The binder covered a surface of a Pseudomonadota toxin where aromatic side chains from the strands lay among helices. One side offered small and polar residues, the other a largely nonpolar face of the C-terminal helix.

Target sequence: MKAIFFETTSFSATVHDYLVEDEYRRMQNHLIAHPEVRTVMPRTGGFRKMRWQDGRRSKGKGGGLRVIYYWLATECQFWMFAIYDKDELENLTRDQEKALERAISHELKLRGVI

Starting minibinder, 80 residues: MEKEVKYILNKQLILNEDGTYTIIIKLLNLETKEETEFTYDVEAKSYKEAIKKMYKIVQELMKKYNIIGLDGINVDDFLQ

Co-folded model of the target and the binder:
């Protein structure tokens, strides 16, 4: 399968703080191999949360990474929204869920998908 | 107040042949359909540095324009 990765500016600015290029490529390949993993975040309009191993484990971090993304199956596109250490945010608030839903709705309408 | 008009942000980062980067940001006014372009020539030692400069520029634009869509969410505030 071939897929296109779109990144928010924030994701692009932060991903390489956590992952070197080869690690990020492995993450992309994992997503391509498993595009419909059952980790949809409810009330977000279809965003998914993925756990990813932080290669800096020996530095005393309390856990791995979290990646929030959207999979647009009809266009073979991954929309990478955020990557962060799990200690920064465990669960989204209802307001955050609504913000994601509104934002993806706008993006899809502009692209003519919905 | 003056941020009621909605804008869509599009961004592009170009690596020039001389090793510098050009950042192009376009804001589409959804009311008038007019597009405003901002062009920045930046020096950066790497793609990562150039992207971080682009992120700072986008954050400044978010203070002045009501940007909607995924690039209209300030992720630092969102995750805080």
């Amino acid at each position: 399968m071939k897929a296109i990765f779109f990144e928010t500016t924030s994701f692009s600015a932060t991903v390489h703080d956590y992952l070197v290029e080869d690690e990020y490529r492995r993450m992309q390949n994992h997503l391509i191999a498993h595009p419909e993993v059952r980790t949809v975040m409810p009330r977000t309009g279809g965003f998914r949360k993925m756990r990813w191993q932080d290669g800096r484990r020996s530095k005393g971090k309390g856990g791995g990474l979290r990646v929030i993304y959207y999979w647009l199956a009809t266009e073979c596109q991954f929309w990478m929204f955020a990557i962060y250490d799990k200690d920064e945010l465990e669960n989204l608030t209802r307001d955050q869920e609504k913000a994601l839903e509104r934002a993806i709705s706008h993006e899809l309408k502009l692209r003519g998908v919905i | 107040m003056e941020k009621e008009v909605k804008y869509i942000l599009n961004k592009q980062l170009i690596l020039n042949e001389d090793g510098t980067y050009t950042i192009i940001i376009k804001l589409l006014n959804l009311e008038t359909k007019e597009e405003t372009e901002f062009t920045y020539d930046v020096e950066a030692k790497s793609y990562k540095e150039a992207i971080k400069k682009m992120y700072k520029i986008v954050q400044e634009l978010m203070k002045k324009y009501n940007i909607i869509g995924l690039d209209g969410i300030n992720v630092d505030d969102f995750l805080q």

All structures and effects were computed rather than measured, each outcome resting on how a model scored the predicted interface. Every variant was built on the best design so far, called the reference, and its mutations were carried forward only if it came out ahead.

## Variant 1

Ile8Met/Asp71Thr altered a binder strand residue resting against target Leu110 and a loop residue hydrogen-bonded to the backbone and side chain of target Thr9. The pair came out far behind the starting design in the prediction. The binder could not be placed reliably, and neither mutation could be blamed alone.

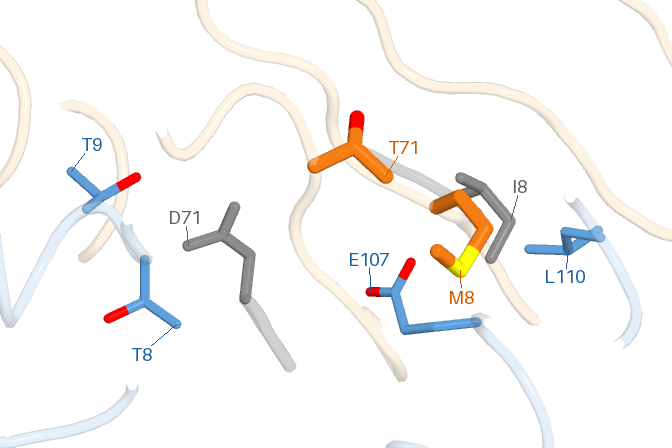
Ile8Met/Asp71Thr laid onto the reference pose, with old side chains gray, new ones orange, and target Thr8, Thr9, Glu107 and Leu110 blue. In every panel, a dashed line is a polar contact in that particular model; the discussion ignores those that don't recur across predictions.

## Variant 2

Ile51Ala trimmed a side chain in the binder's first helix that touched target Ser12 and Ala13. The calculation strongly favored it, and it became the reference.

Alanine kept only the Ser12 contact. Binder Val58 now reached target Thr9, while binder Lys48 lost its hydrogen bond to the backbone of target His16. Removing bulk probably let the helix settle better, and alanine also suits helical geometry.

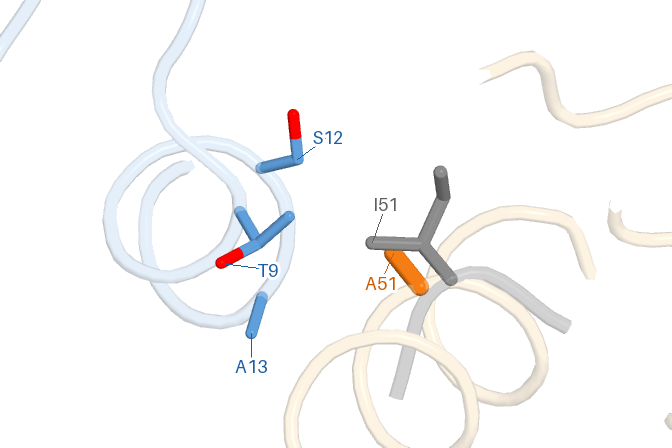
Ile51Ala beside target Thr9, Ser12 and Ala13.

## Variant 3

Ile8Val/Val75His changed the binder's contact with target Leu110 and a second-helix residue lying against target Ser10 and Phe81. This variant was inferior to the reference by the score. Val8 still met Leu110, but His75 touched only Ser10. A larger, more polar ring may have fitted poorly there, although its effect was not isolated.

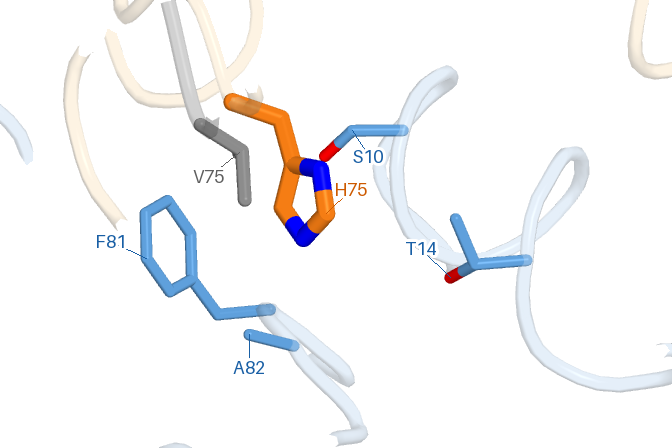
Val75His with target Ser10, Thr14, Phe81 and Ala82.

## Variant 4

Glu2Lys/Leu70Lys put lysines into two binder loops. Glu2 had no stable partner, whereas Leu70 nestled among target Phe47, Trp79, Phe81 and Ala103, its backbone hydrogen-bonded to target Glu107. The variant was heavily disfavored, and no dependable complex emerged. Burying a charge in an aromatic pocket was the likelier cause, though both mutations came together.

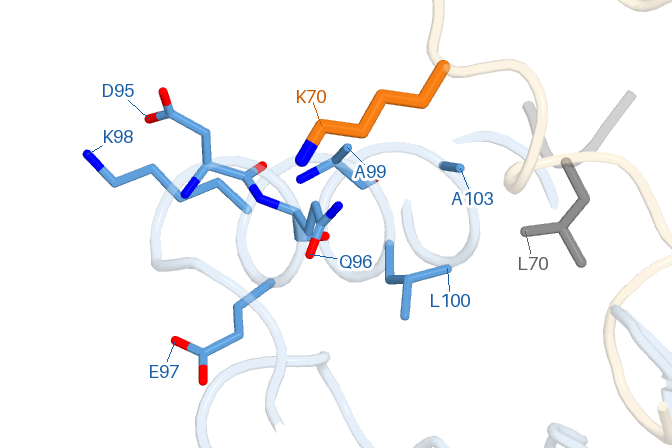
Leu70Lys overlaid on the reference pose, with target Ala99, Leu100 and Ala103.

## Variant 5

Leu79Ala shortened a residue in the binder's second helix that leaned on target Tyr84 and Leu89. The prediction put it far behind. Alanine made no lasting contact, and neighboring binder Phe78 lost its backbone hydrogen bond to target Gln96. Leucine's nonpolar reach apparently helped hold this end of the binder down.

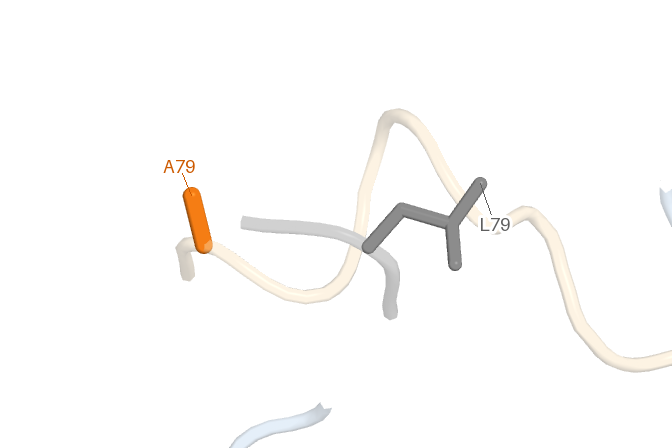
Leu79Ala, with the old binder laid onto the new pose.

## Variant 6

Asp71Thr, now alone, replaced the binder's hydrogen-bonding partner for target Thr9. It was far inferior by the score, with the binder's position left uncertain. Threonine can form hydrogen bonds, but its neutral, branched side chain probably could not reproduce those of a carboxylate. This mutation may have sufficed to set back variant 1.

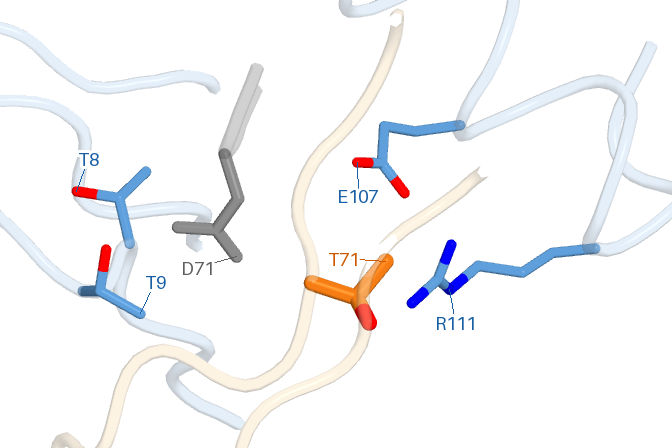
Asp71Thr on the reference pose, with target Thr8, Thr9, Glu107 and Arg111.

## Variant 7

Gly69Ile/Asp71Val made the binder loop more hydrophobic where Gly69 grazed target Ala103, His106 and Glu107 and Asp71 bonded to target Thr9. The calculation strongly disfavored the pair and gave no trustworthy arrangement. Valine cannot form side-chain hydrogen bonds, a plausible cost, while the share due to Ile69 remained unknown.

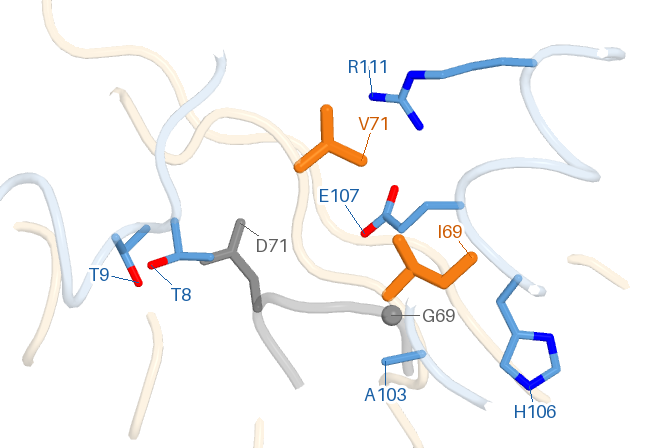
Gly69Ile/Asp71Val superimposed on the reference pose, with target Thr9, Ala103, His106 and Glu107.

## Variant 8

Ile8Gln/Gly69Lys introduced long polar side chains where binder Ile8 met target Leu110 and binder Gly69 skimmed the target's C-terminal helix. It fell far behind in the prediction, without a reliable placement. Lost nonpolar contact or crowding at the glycine could each have contributed.

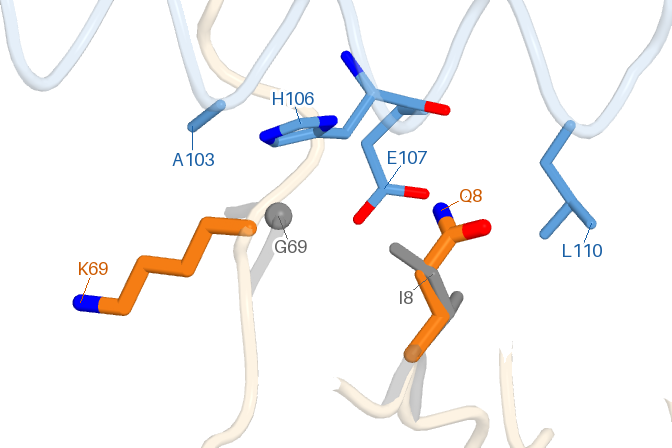
Ile8Gln/Gly69Lys laid onto the reference pose, with target Ala103, His106, Glu107 and Leu110.

## Variant 9

Ile68Glu/Leu79Glu placed acids at a binder loop residue touching target His106 and at the leucine touching target Tyr84 and Leu89. By the score, the result was much inferior.

Glu68 still met His106, but Glu79 lay near target Glu88, suggesting charge repulsion. Contacts also shifted elsewhere: binder Leu30 gained target Leu110, for example, while binder Tyr55 lost target Ala13 and binder Val75 lost target Phe81.

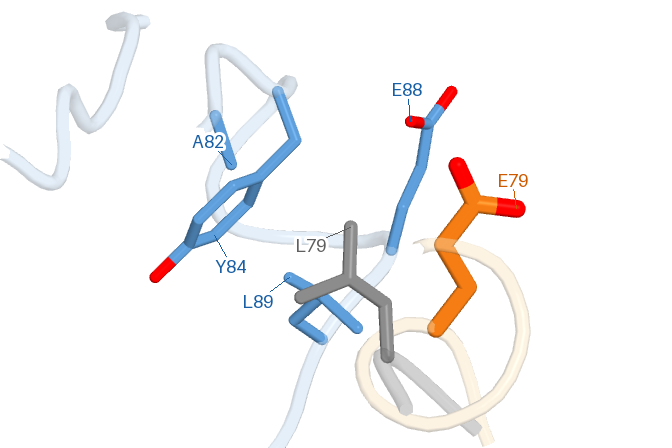
Leu79Glu with target Tyr84, Glu88 and Leu89.

## Variant 10

Ile68Gln gave the binder a neutral polar side chain where isoleucine had rested on target His106. It came out far behind the reference. Glutamine only brushed target His106 and Glu107. Farther away, binder Lys52 let go of target Ala13, and binder Tyr47 replaced Lys48 against target His16. Nonpolar bulk at position 68 may therefore have helped seat the whole binder.

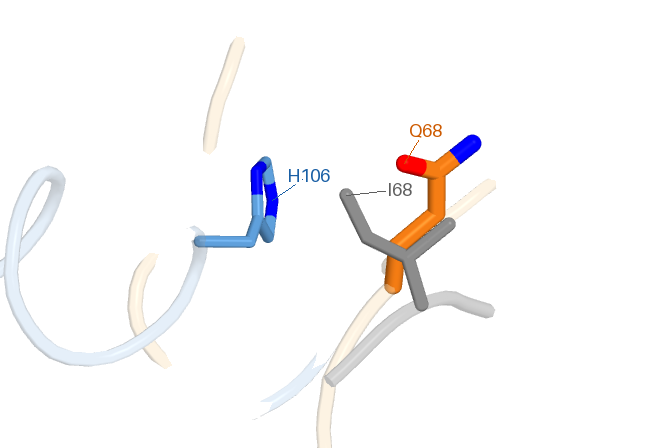
Ile68Gln next to target His106.

## Variant 11

Asp71His/Val75Ser exchanged the binder aspartate bonded to target Thr9 and the valine contacting target Ser10 and Phe81. The calculation disfavored it by a wide margin, leaving the binding geometry unresolved. This fitted a need for aspartate at position 71, though serine's smaller nonpolar surface could also have mattered.

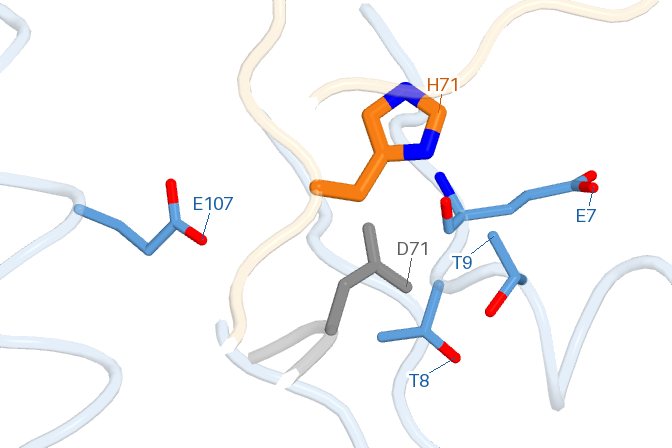
Asp71His overlaid on the reference pose, with target Glu7, Thr8, Thr9 and Glu107.

## Variant 12

Ile68Glu/Ile73Met changed two binder loop residues, the first against target His106 and the second against target Phe81, Ala99 and Leu100. The variant proved far inferior by the score.

Glu68 kept its contact and added a hydrogen bond to His106, while Met73 kept its partners and added target Ala103. These contacts did not explain the outcome, a reminder that extra contacts need not improve a design.

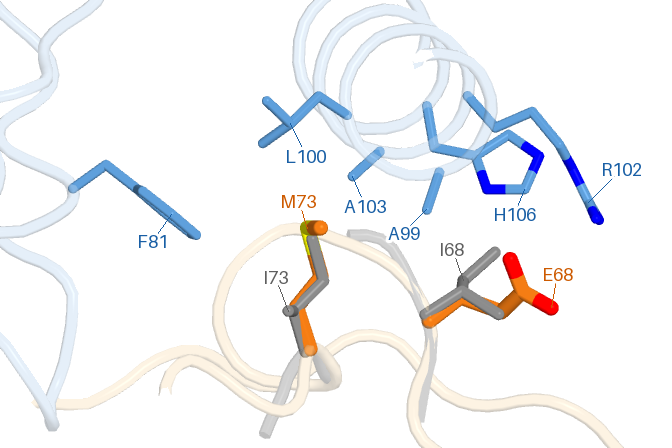
Ile68Glu/Ile73Met with target Phe81, Ala99, Leu100, Ala103 and His106.

## Variant 13

Leu79Glu by itself replaced the binder leucine lying on target Tyr84 and Leu89. It finished far behind in the prediction, and the binder found no well-defined position. Together with Leu79Ala, this suggested that the site needed a sizable nonpolar group, with target Glu88 possibly adding a penalty for an acid.

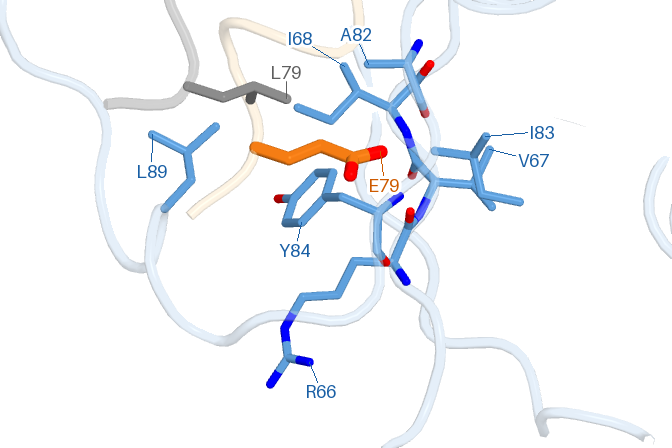
Leu79Glu on the reference pose, with target Ala82, Tyr84 and Leu89.

## Variant 14

Gly69Tyr/Phe78Thr enlarged the binder glycine beside the target's C-terminal helix and removed a ring from the binder's second helix. Phe78 had contacted target Phe81, Leu92, Gln96 and Leu100, its backbone hydrogen-bonded to Gln96. The pair was strongly disfavored and yielded no credible complex. Crowding at one site, a cavity at the other, or both could have been responsible.

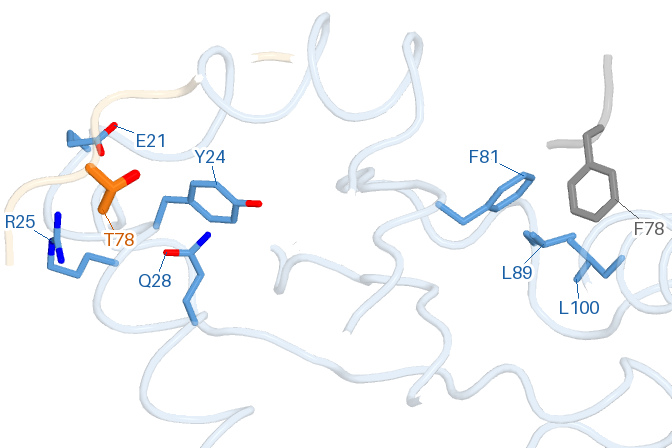
Phe78Thr superimposed on the reference pose, with target Phe81, Leu89 and Leu100.

## Variant 15

Phe78Pro changed only the binder ring seated among target Phe81, Leu92, Gln96 and Leu100. The score placed it far below the reference, and the binding mode was uncertain. Proline probably could not fill the ring's space and may also have distorted the short helix.

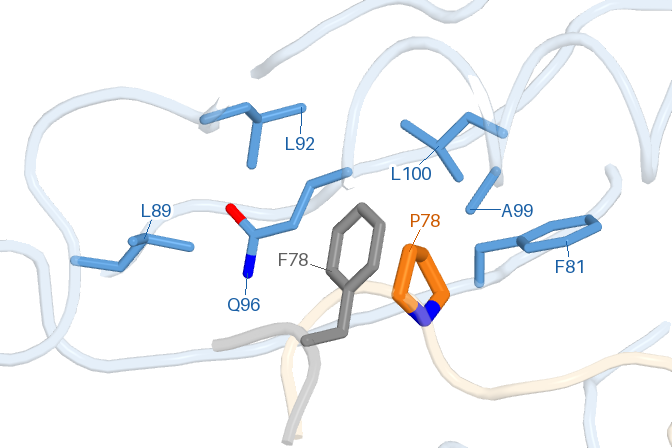
Phe78Pro with target Phe81, Leu92, Gln96 and Leu100.

## Variant 16

Leu70Ile substituted an isomer for the binder leucine enclosed by target Phe47, Trp79, Phe81 and Ala103. It came out far behind, with no dependable placement predicted. Since size and hydrophobicity hardly changed, shape probably mattered: isoleucine branches nearer the backbone, which could hinder its fit in the pocket or strain the loop.

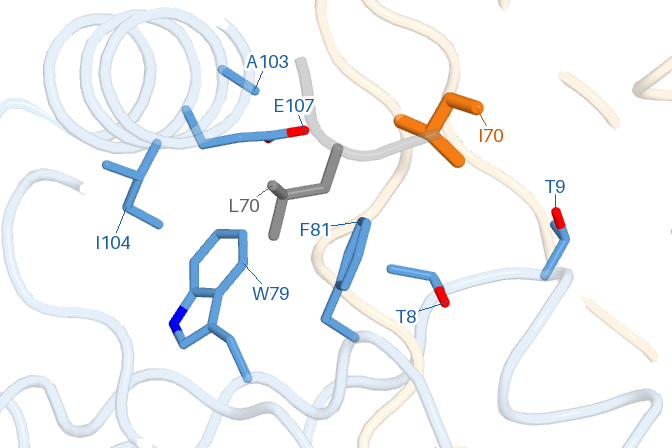
Leu70Ile laid onto the reference pose, with target Trp79, Phe81, Ala103 and Glu107.

## Variant 17

Asp71Ser/Phe78Asp altered both the binder's polar link to target Thr9 and its aromatic contact around target Phe81 and Leu100. The calculation heavily disfavored the combination and could not settle on a complex. Either change could have been costly, since serine lacks the carboxylate and aspartate brings charge to a mostly nonpolar patch.

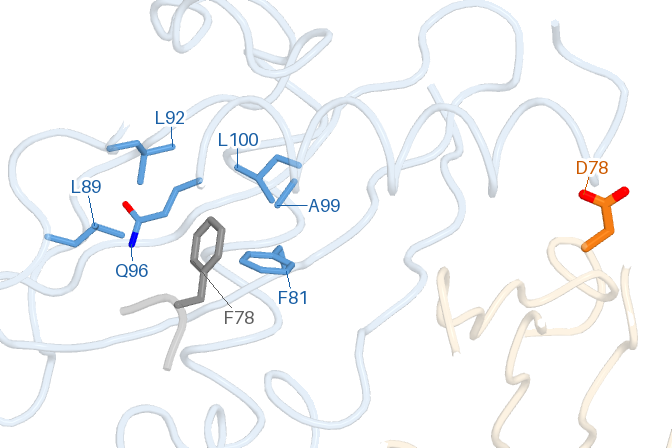
Phe78Asp overlaid on the reference pose, with target Phe81, Leu92, Gln96 and Leu100.

## Variant 18

Leu70Gln put an amide in place of the binder leucine in the target's aromatic pocket. It was greatly inferior by the score. The backbone hydrogen bond to target Glu107 survived, but the contacts with target Phe47, Trp79, Phe81 and Ala103 disappeared. The pocket thus seemed to require leucine's nonpolar character as well as its shape.

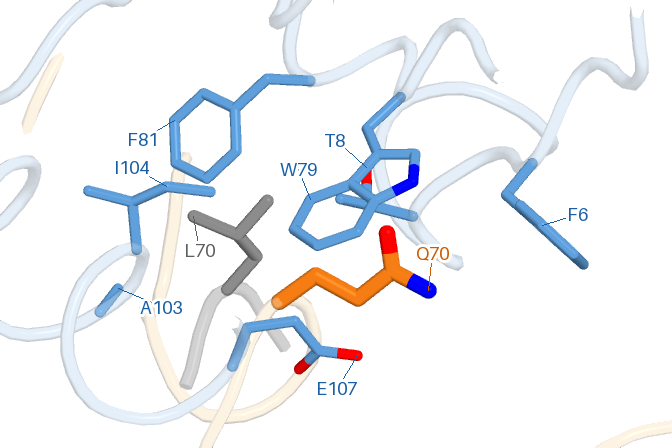
Leu70Gln with target Trp79, Phe81, Ala103 and Glu107.

## Variant 19

Asn10Asp/Asn74Leu changed a binder strand residue that lightly touched target Arg111 and a loop residue with no consistent target partner. The variant came out ahead in the prediction and became the reference.

Asp10 made no persistent contact, and Leu74 only grazed target Ser10. Binder Lys11 gained contact with target Thr8, while binder Val75 gained a backbone hydrogen bond to target Ser10 and lost target Phe81. The benefit may have come indirectly from a small adjustment of the loop, and neither mutation could be credited alone.

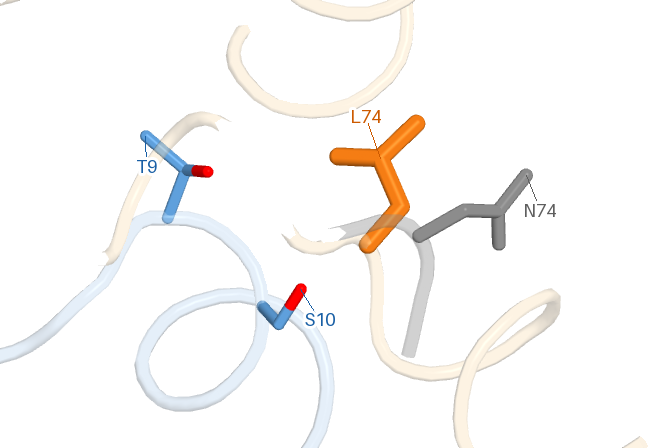
Asn74Leu near target Thr9 and Ser10.

## What the target wanted

The best design carried Asn10Asp/Ile51Ala/Asn74Leu and was far superior to the start by the score, with a confidently predicted interface.

Final sequence: MEKEVKYILDKQLILNEDGTYTIIIKLLNLETKEETEFTYDVEAKSYKEAAKKMYKIVQELMKKYNIIGLDGILVDDFLQ

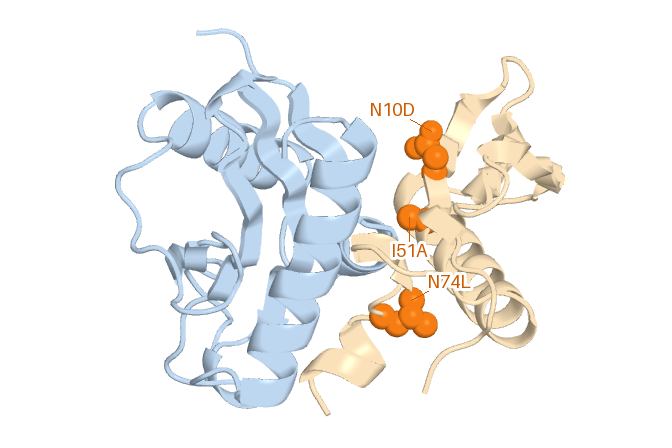
The final complex, with the target pale blue, the binder pale orange and the side chains that differ from the start as orange spheres.

The predictions favored an interface carried by the binder's late loop and short second helix. Single mutations gave the clearest evidence, supporting leucine at 70 for the target's aromatic pocket, aspartate at 71 for hydrogen bonds to target Thr9, and nonpolar bulk at 68 against target His106 and at 79 against target Tyr84 and Leu89. Phenylalanine was preferred at 78, although only drastic replacements were tried. Binder Ile8, Gly69, Ile73 and Val75 were changed only in disfavored pairs, so the case for keeping them was less direct.

The computed gains came from around this core: a small alanine at binder position 51 facing target Ser12, and binder Asp10 together with Leu74. The predictions argued against putting charged or polar groups at the nonpolar anchors, shortening Leu79, moving the branch point of Leu70, or giving up the carboxylate of Asp71.